The starting design was a 118-residue nanobody, modelled against a DUF6894 domain-containing protein from Methylobacterium.

Target sequence: MPRFFFHLRHAPGPDGLARDPEGDALPGPGEARAHALAIARGLIARTRVHAVRDWFACTFEVTDEDDRPVMAVPFSDTVMADED

Starting design: QVQLVESGGGLVQPGGSLRLSCAASGFTFSDSPMTWVRQAPGKGPEWIAVINDDGKKLMTDSTKGRFTISRDNAKNTLYLQMTSLKPEDTALYYCAKDDDDDPDRDYRGPGTQVTVSS

Numbering runs sequentially along each chain, not by an antibody scheme. The binder's CDR2 lay along a target strand, with binder Met59 and Asp61 making backbone hydrogen bonds to target Arg19 and Leu17. Framework Trp47 rested on target Ala18 and Val49, CDR1 met the target's helical Arg46, and CDR3 reached the loop around target Arg48. All structures and binding outcomes here were computed, not measured.

## Step 1: D53W

With D53W, the binder was predicted to bind far more weakly than the starting design, which remained the template for further swaps. In CDR2, Asp53 had formed a salt bridge with target Arg46. Tryptophan removed the charge and added bulk; either could have hurt, but the variant could not be placed reliably.

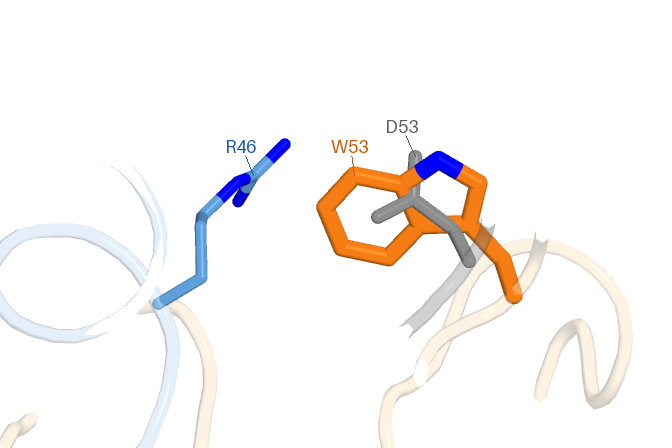
D53W beside target Arg46, with the old side chain gray, the new one orange and the target blue. The close-ups each come from a single predicted structure, whose polar contacts are dashed; the text goes by what most predictions agree on, which may be fewer bonds.

## Step 2: K56R

K56R left predicted binding essentially as it was. The binder's Lys56, in CDR2, had paired with target Asp20 and Asp24 while leaning on Phe6 and Ile39. Arginine kept the positive charge and the Asp24 and Ile39 contacts. The template retained lysine.

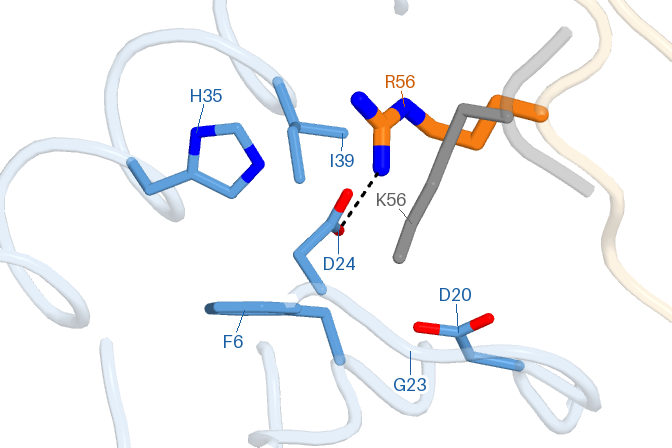
K56R among target Phe6, Asp20, Asp24 and Ile39.

## Step 3: L58D

With L58D, the modelled complex seemed far more loosely bound. The binder's Leu58, in CDR2, had touched target Leu8 and Asp20. The variant had no dependable pose, but a carboxylate would plausibly be unwelcome between a hydrophobic side chain and another acid.

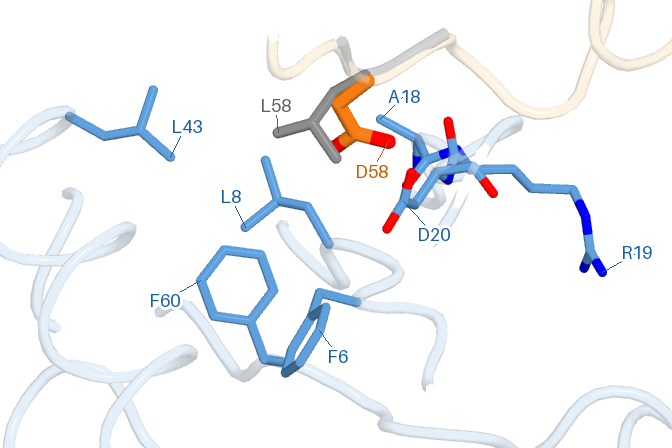
L58D laid onto the earlier design's pose, near target Leu8, Ala18 and Asp20.

## Step 4: K56F

Taking on K56F improved predicted binding, and this variant became the template. Binder position 56 gave up its salt bridges, while the new ring lay against target Phe6, Asp20, Ile39 and Phe60. This largely hydrophobic patch apparently suited an aromatic ring better than a charge.

Nearby, binder Val50 met target Val49, binder Asn52 hydrogen-bonded to target Thr47, and binder Leu58 exchanged target Asp20 for Ala18. Binder Asp104 lost its backbone hydrogen bond to target Arg48.

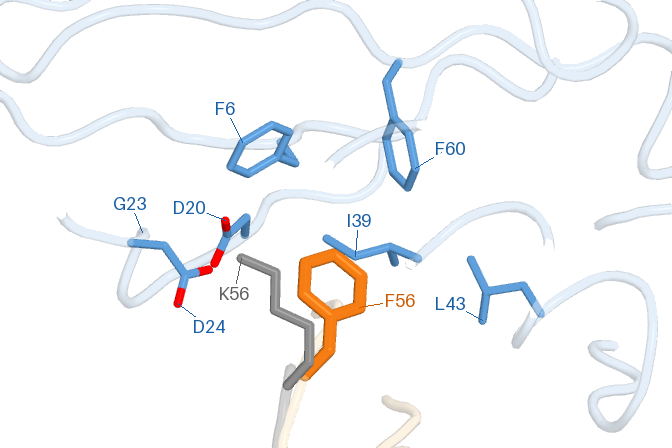
K56F among target Phe6, Asp20, Ile39 and Phe60.

## Step 5: L58G

L58G was predicted to leave the binder far less able to bind. The template's Leu58 sat against target Leu8 and Ala18. No reliable pose emerged with glycine, which probably left that surface uncovered and made the binder's backbone more flexible.

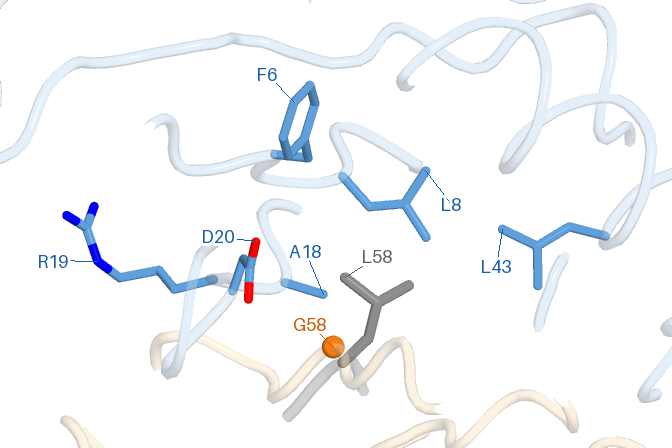
L58G near target Leu8 and Ala18.

## Step 6: L58K

The L58K variant was computed to bind far more weakly than the template, and its placement was uncertain. Lysine has a long hydrocarbon stem, but its charged tip was presumably costly where leucine had covered target Leu8 and Ala18.

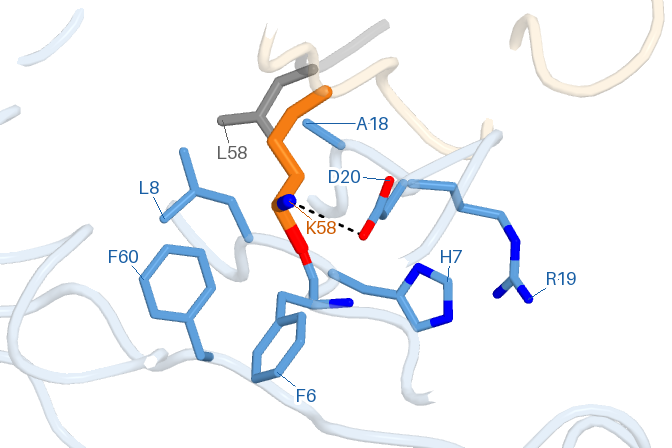
L58K near target Phe6, Leu8 and Ala18.

## Step 7: P33E

P33E reduced predicted binding and was not kept. In CDR1, Pro33 had rested on target Arg46 and Thr47; glutamate formed a salt bridge with the former and a hydrogen bond with the latter. However, binder Val50 lost target Val49, and binder Asn52 lost its bond to target Thr47. The new polar contacts may not have repaid that disturbance or the loss of proline's rigidity.

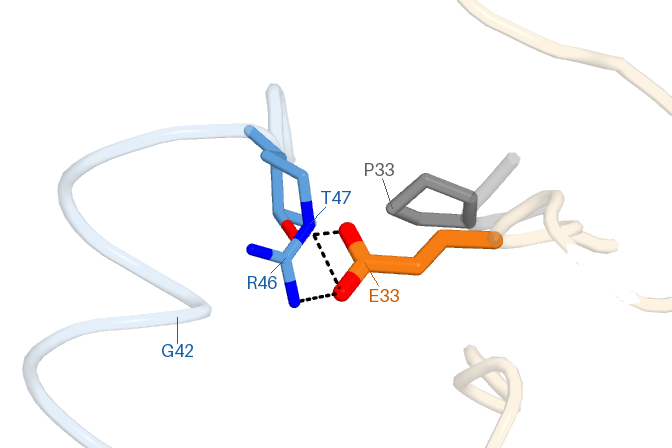
P33E beside target Arg46 and Thr47.

## Step 8: L58R

With L58R, the computed complex seemed much more loosely bound. No trustworthy pose replaced leucine's fit against target Leu8 and Ala18. As with lysine, a long, charged side chain probably suited this nonpolar spot poorly, even with target Asp20 nearby.

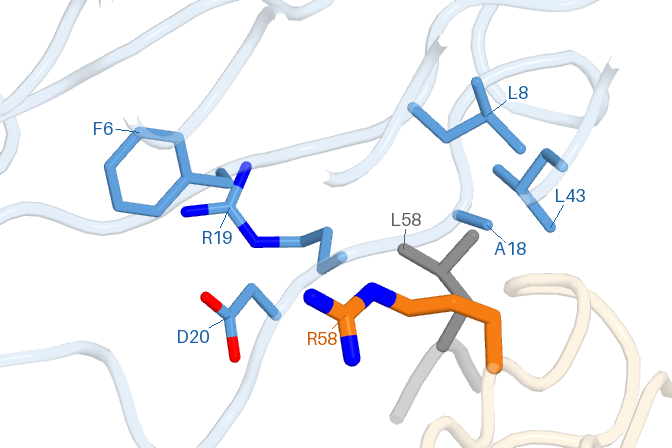
L58R near target Leu8, Ala18 and Asp20.

## Step 9: R105Q

Taking on R105Q brought no real change in predicted binding, and the template stood. In CDR3, Arg105 had only grazed target Arg48, and glutamine made no lasting contact, suggesting that little depended on this side chain.

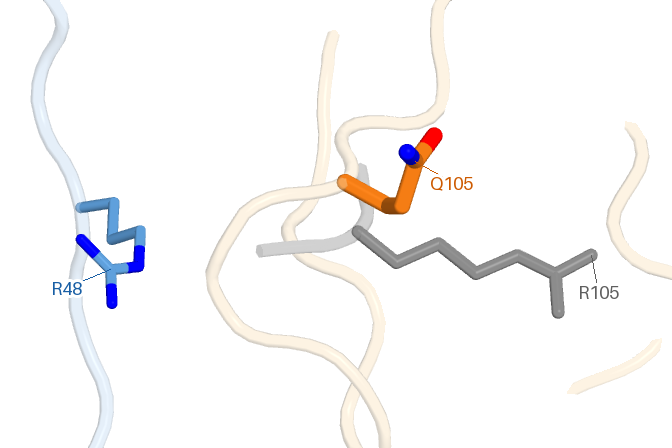
R105Q near target Arg48.

## Step 10: P33A/L58F

P33A/L58F was expected to leave the binder much less able to bind. Binder Ala33 only brushed target Thr47, where proline had contacted both Arg46 and Thr47. Binder Phe58 kept target Leu8 and Ala18 and added Leu43, while binder Asp98 lost its hydrogen bond to the backbone of target Arg48. This step alone could not apportion the loss between the swaps.

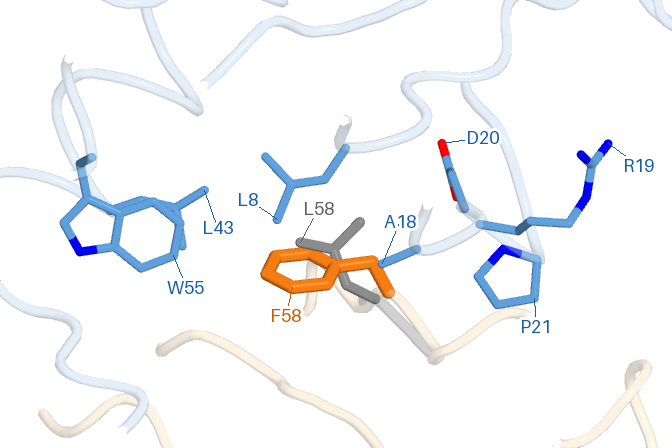
The L58F swap near target Leu8, Ala18 and Leu43.

## Step 11: L58F

With L58F alone, the binder was predicted to bind far more weakly, so this swap sufficed for a large loss. The ring retained target Leu8 and Ala18 and reached Leu43 and Val49, while binder Trp47 gained target His10 and Ala51. These added contacts did not explain the outcome, though the ring may have fitted the space awkwardly.

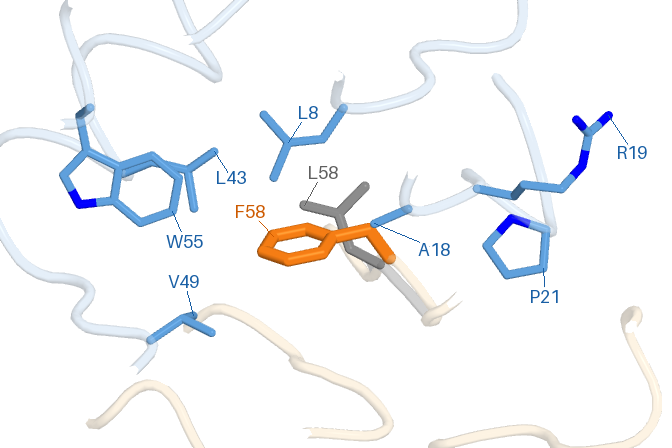
L58F among target Leu8, Ala18, Leu43 and Val49.

## Step 12: D104Q

D104Q left modelled binding about where it was and was not carried forward. In this template, CDR3's Asp104 scarcely reached target Arg48, and glutamine found no steady partner. The charge seemed dispensable at this edge of the interface.

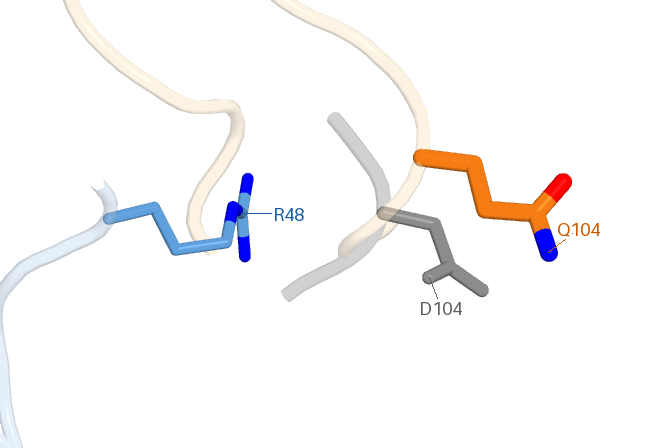
D104Q near target Arg48.

## Step 13: N52T

With N52T, the modelled complex seemed more tightly bound, and the swap joined the template. In CDR2, Asn52 had hydrogen-bonded to target Thr47, whereas threonine only skimmed target Leu43. Binder Trp47 gained contact with target Ala51. A compact side chain may have let the surfaces settle together, although the contacts gave no clear explanation.

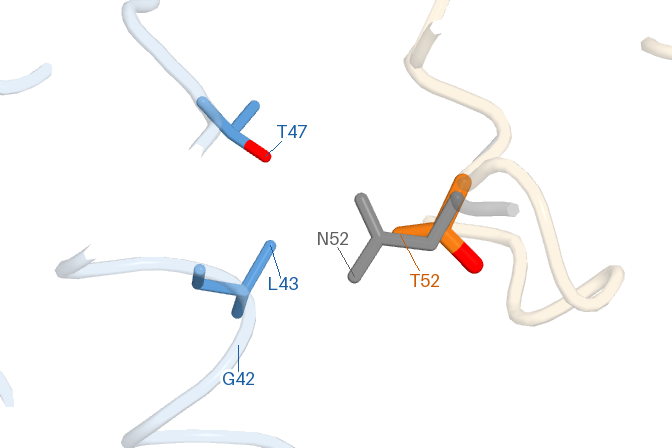
N52T beside target Leu43 and Thr47.

## Step 14: P33A

Taking on P33A alone produced essentially no change in predicted binding. Alanine lay against target Thr47 just as proline did in this template, so a small nonpolar residue seemed sufficient. Proline was retained.

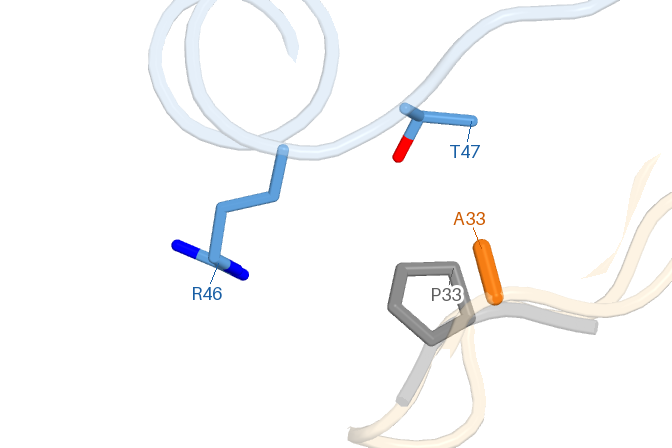
P33A beside target Arg46 and Thr47.

## Step 15: L58I

L58I was computed to leave the binder far less able to bind. Isoleucine preserved the contacts with target Leu8 and Ala18 and added Arg19, but binder Asp61 lost its packing and backbone hydrogen bond with target Leu17. Branching closer to the backbone may have disturbed the pairing between the chains.

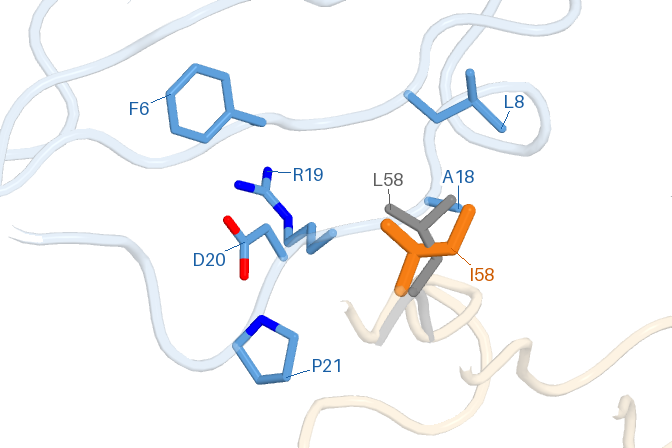
L58I near target Leu8, Ala18 and Arg19.

## Step 16: L58F

On the template carrying Thr52, L58F again gave far weaker predicted binding. The ring touched target Leu8, Leu43 and Phe60 but gave up Ala18, and binder Asp61 lost a salt bridge with target Arg19. The swap at position 52 had apparently not helped to accommodate phenylalanine.

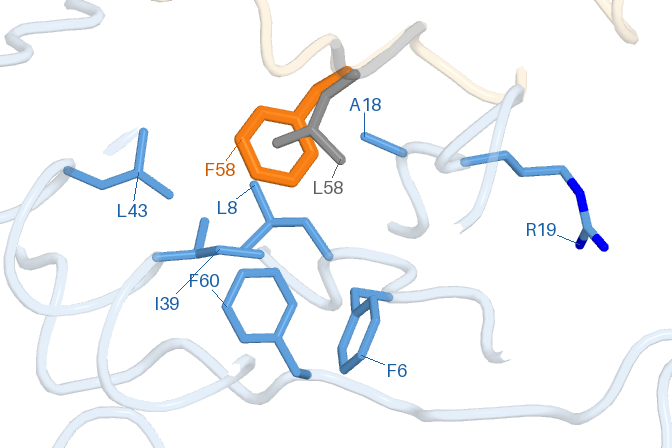
L58F among target Leu8, Ala18, Leu43 and Phe60.

## Step 17: T52Y

T52Y reduced computed binding, so threonine stayed. Tyrosine pressed against target Leu43, which threonine had only skimmed, and against Arg46. Meanwhile, binder Trp47 lost target Val49 and Ala51, and binder Asp61 lost its backbone bond to target Leu17. The large ring probably gained local contact at the expense of the wider fit.

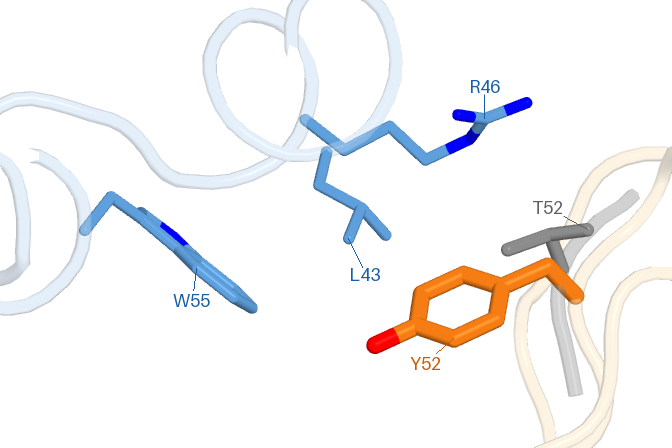
T52Y near target Leu43, Arg46 and Trp55.

## Step 18: D98S/P103Q

With D98S/P103Q, the predicted complex seemed more tightly bound, and both CDR3 swaps entered the template. Binder Ser98 still lay against target Arg48 and hydrogen-bonded to its backbone, but lacked aspartate's salt bridge. Binder Gln103 only grazed that arginine, to which proline's backbone had hydrogen-bonded. These contacts did not account for the gain, and neither swap was tested alone.

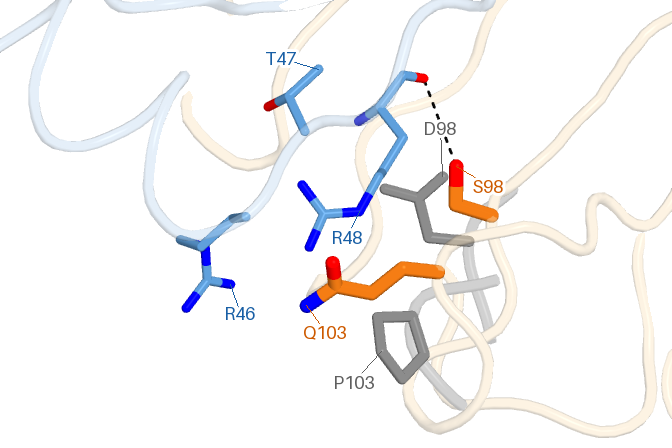
D98S/P103Q near target Arg46, Thr47 and Arg48.

## Step 19: L58F

Adding L58F to the updated template brought a large loss of predicted binding. Phenylalanine reached target Leu43 as well as Leu8 and Ala18, but binder Asp61 lost its backbone bond to target Leu17 and its salt bridge with target Arg19. A mismatch in shape again seemed likely, and leucine stayed.

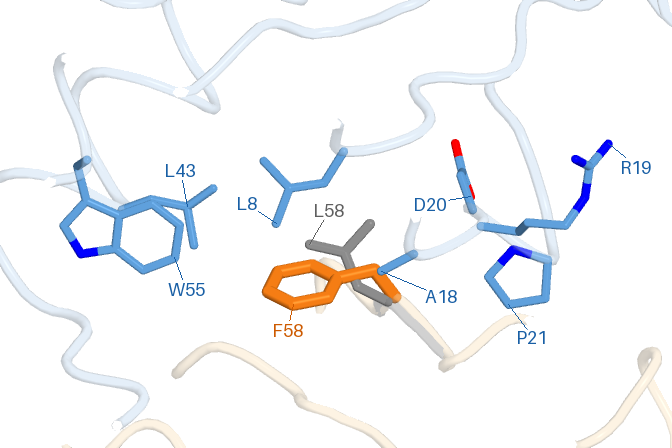
L58F near target Leu8, Ala18, Arg19 and Leu43.

## The resulting design

The best design of the series carried N52T/K56F/D98S/P103Q. It was predicted to bind far better than the start, with a confidently modelled interface.

Final design: QVQLVESGGGLVQPGGSLRLSCAASGFTFSDSPMTWVRQAPGKGPEWIAVITDDGFKLMTDSTKGRFTISRDNAKNTLYLQMTSLKPEDTALYYCAKSDDDDQDRDYRGPGTQVTVSS

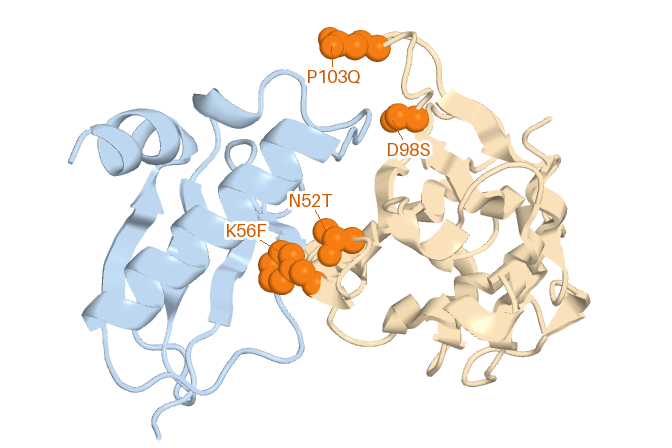
The whole final complex, with the target pale blue, the binder pale orange and the N52T/K56F/D98S/P103Q side chains as orange spheres.

The predictions favored a binder built around a closely fitting CDR2. At binder position 58, they called for leucine against target Leu8 and Ala18: charged residues, glycine, isoleucine and phenylalanine all fared far worse. At position 56, they preferred phenylalanine to a positive charge against target Phe6, Ile39 and Phe60. Position 52 did best with compact threonine, and position 53 did far better with aspartate, paired with target Arg46, than with tryptophan.

Around that core, binder position 33 accepted proline or alanine but did worse with glutamate. Binder Ser98 and Gln103 were favored as a pair beside target Arg48, while glutamine at binder position 104 or 105 made little difference. The packing of binder Trp47, the salt bridge from binder Lys57 to target Glu22, and the backbone bonds of binder Met59 and Asp61 were present in both the starting and final models, though none was tested directly. Overall, the predictions favored preserving that arrangement and avoiding bulky rings at binder positions 52, 53 and 58, even where a ring touched more of the target.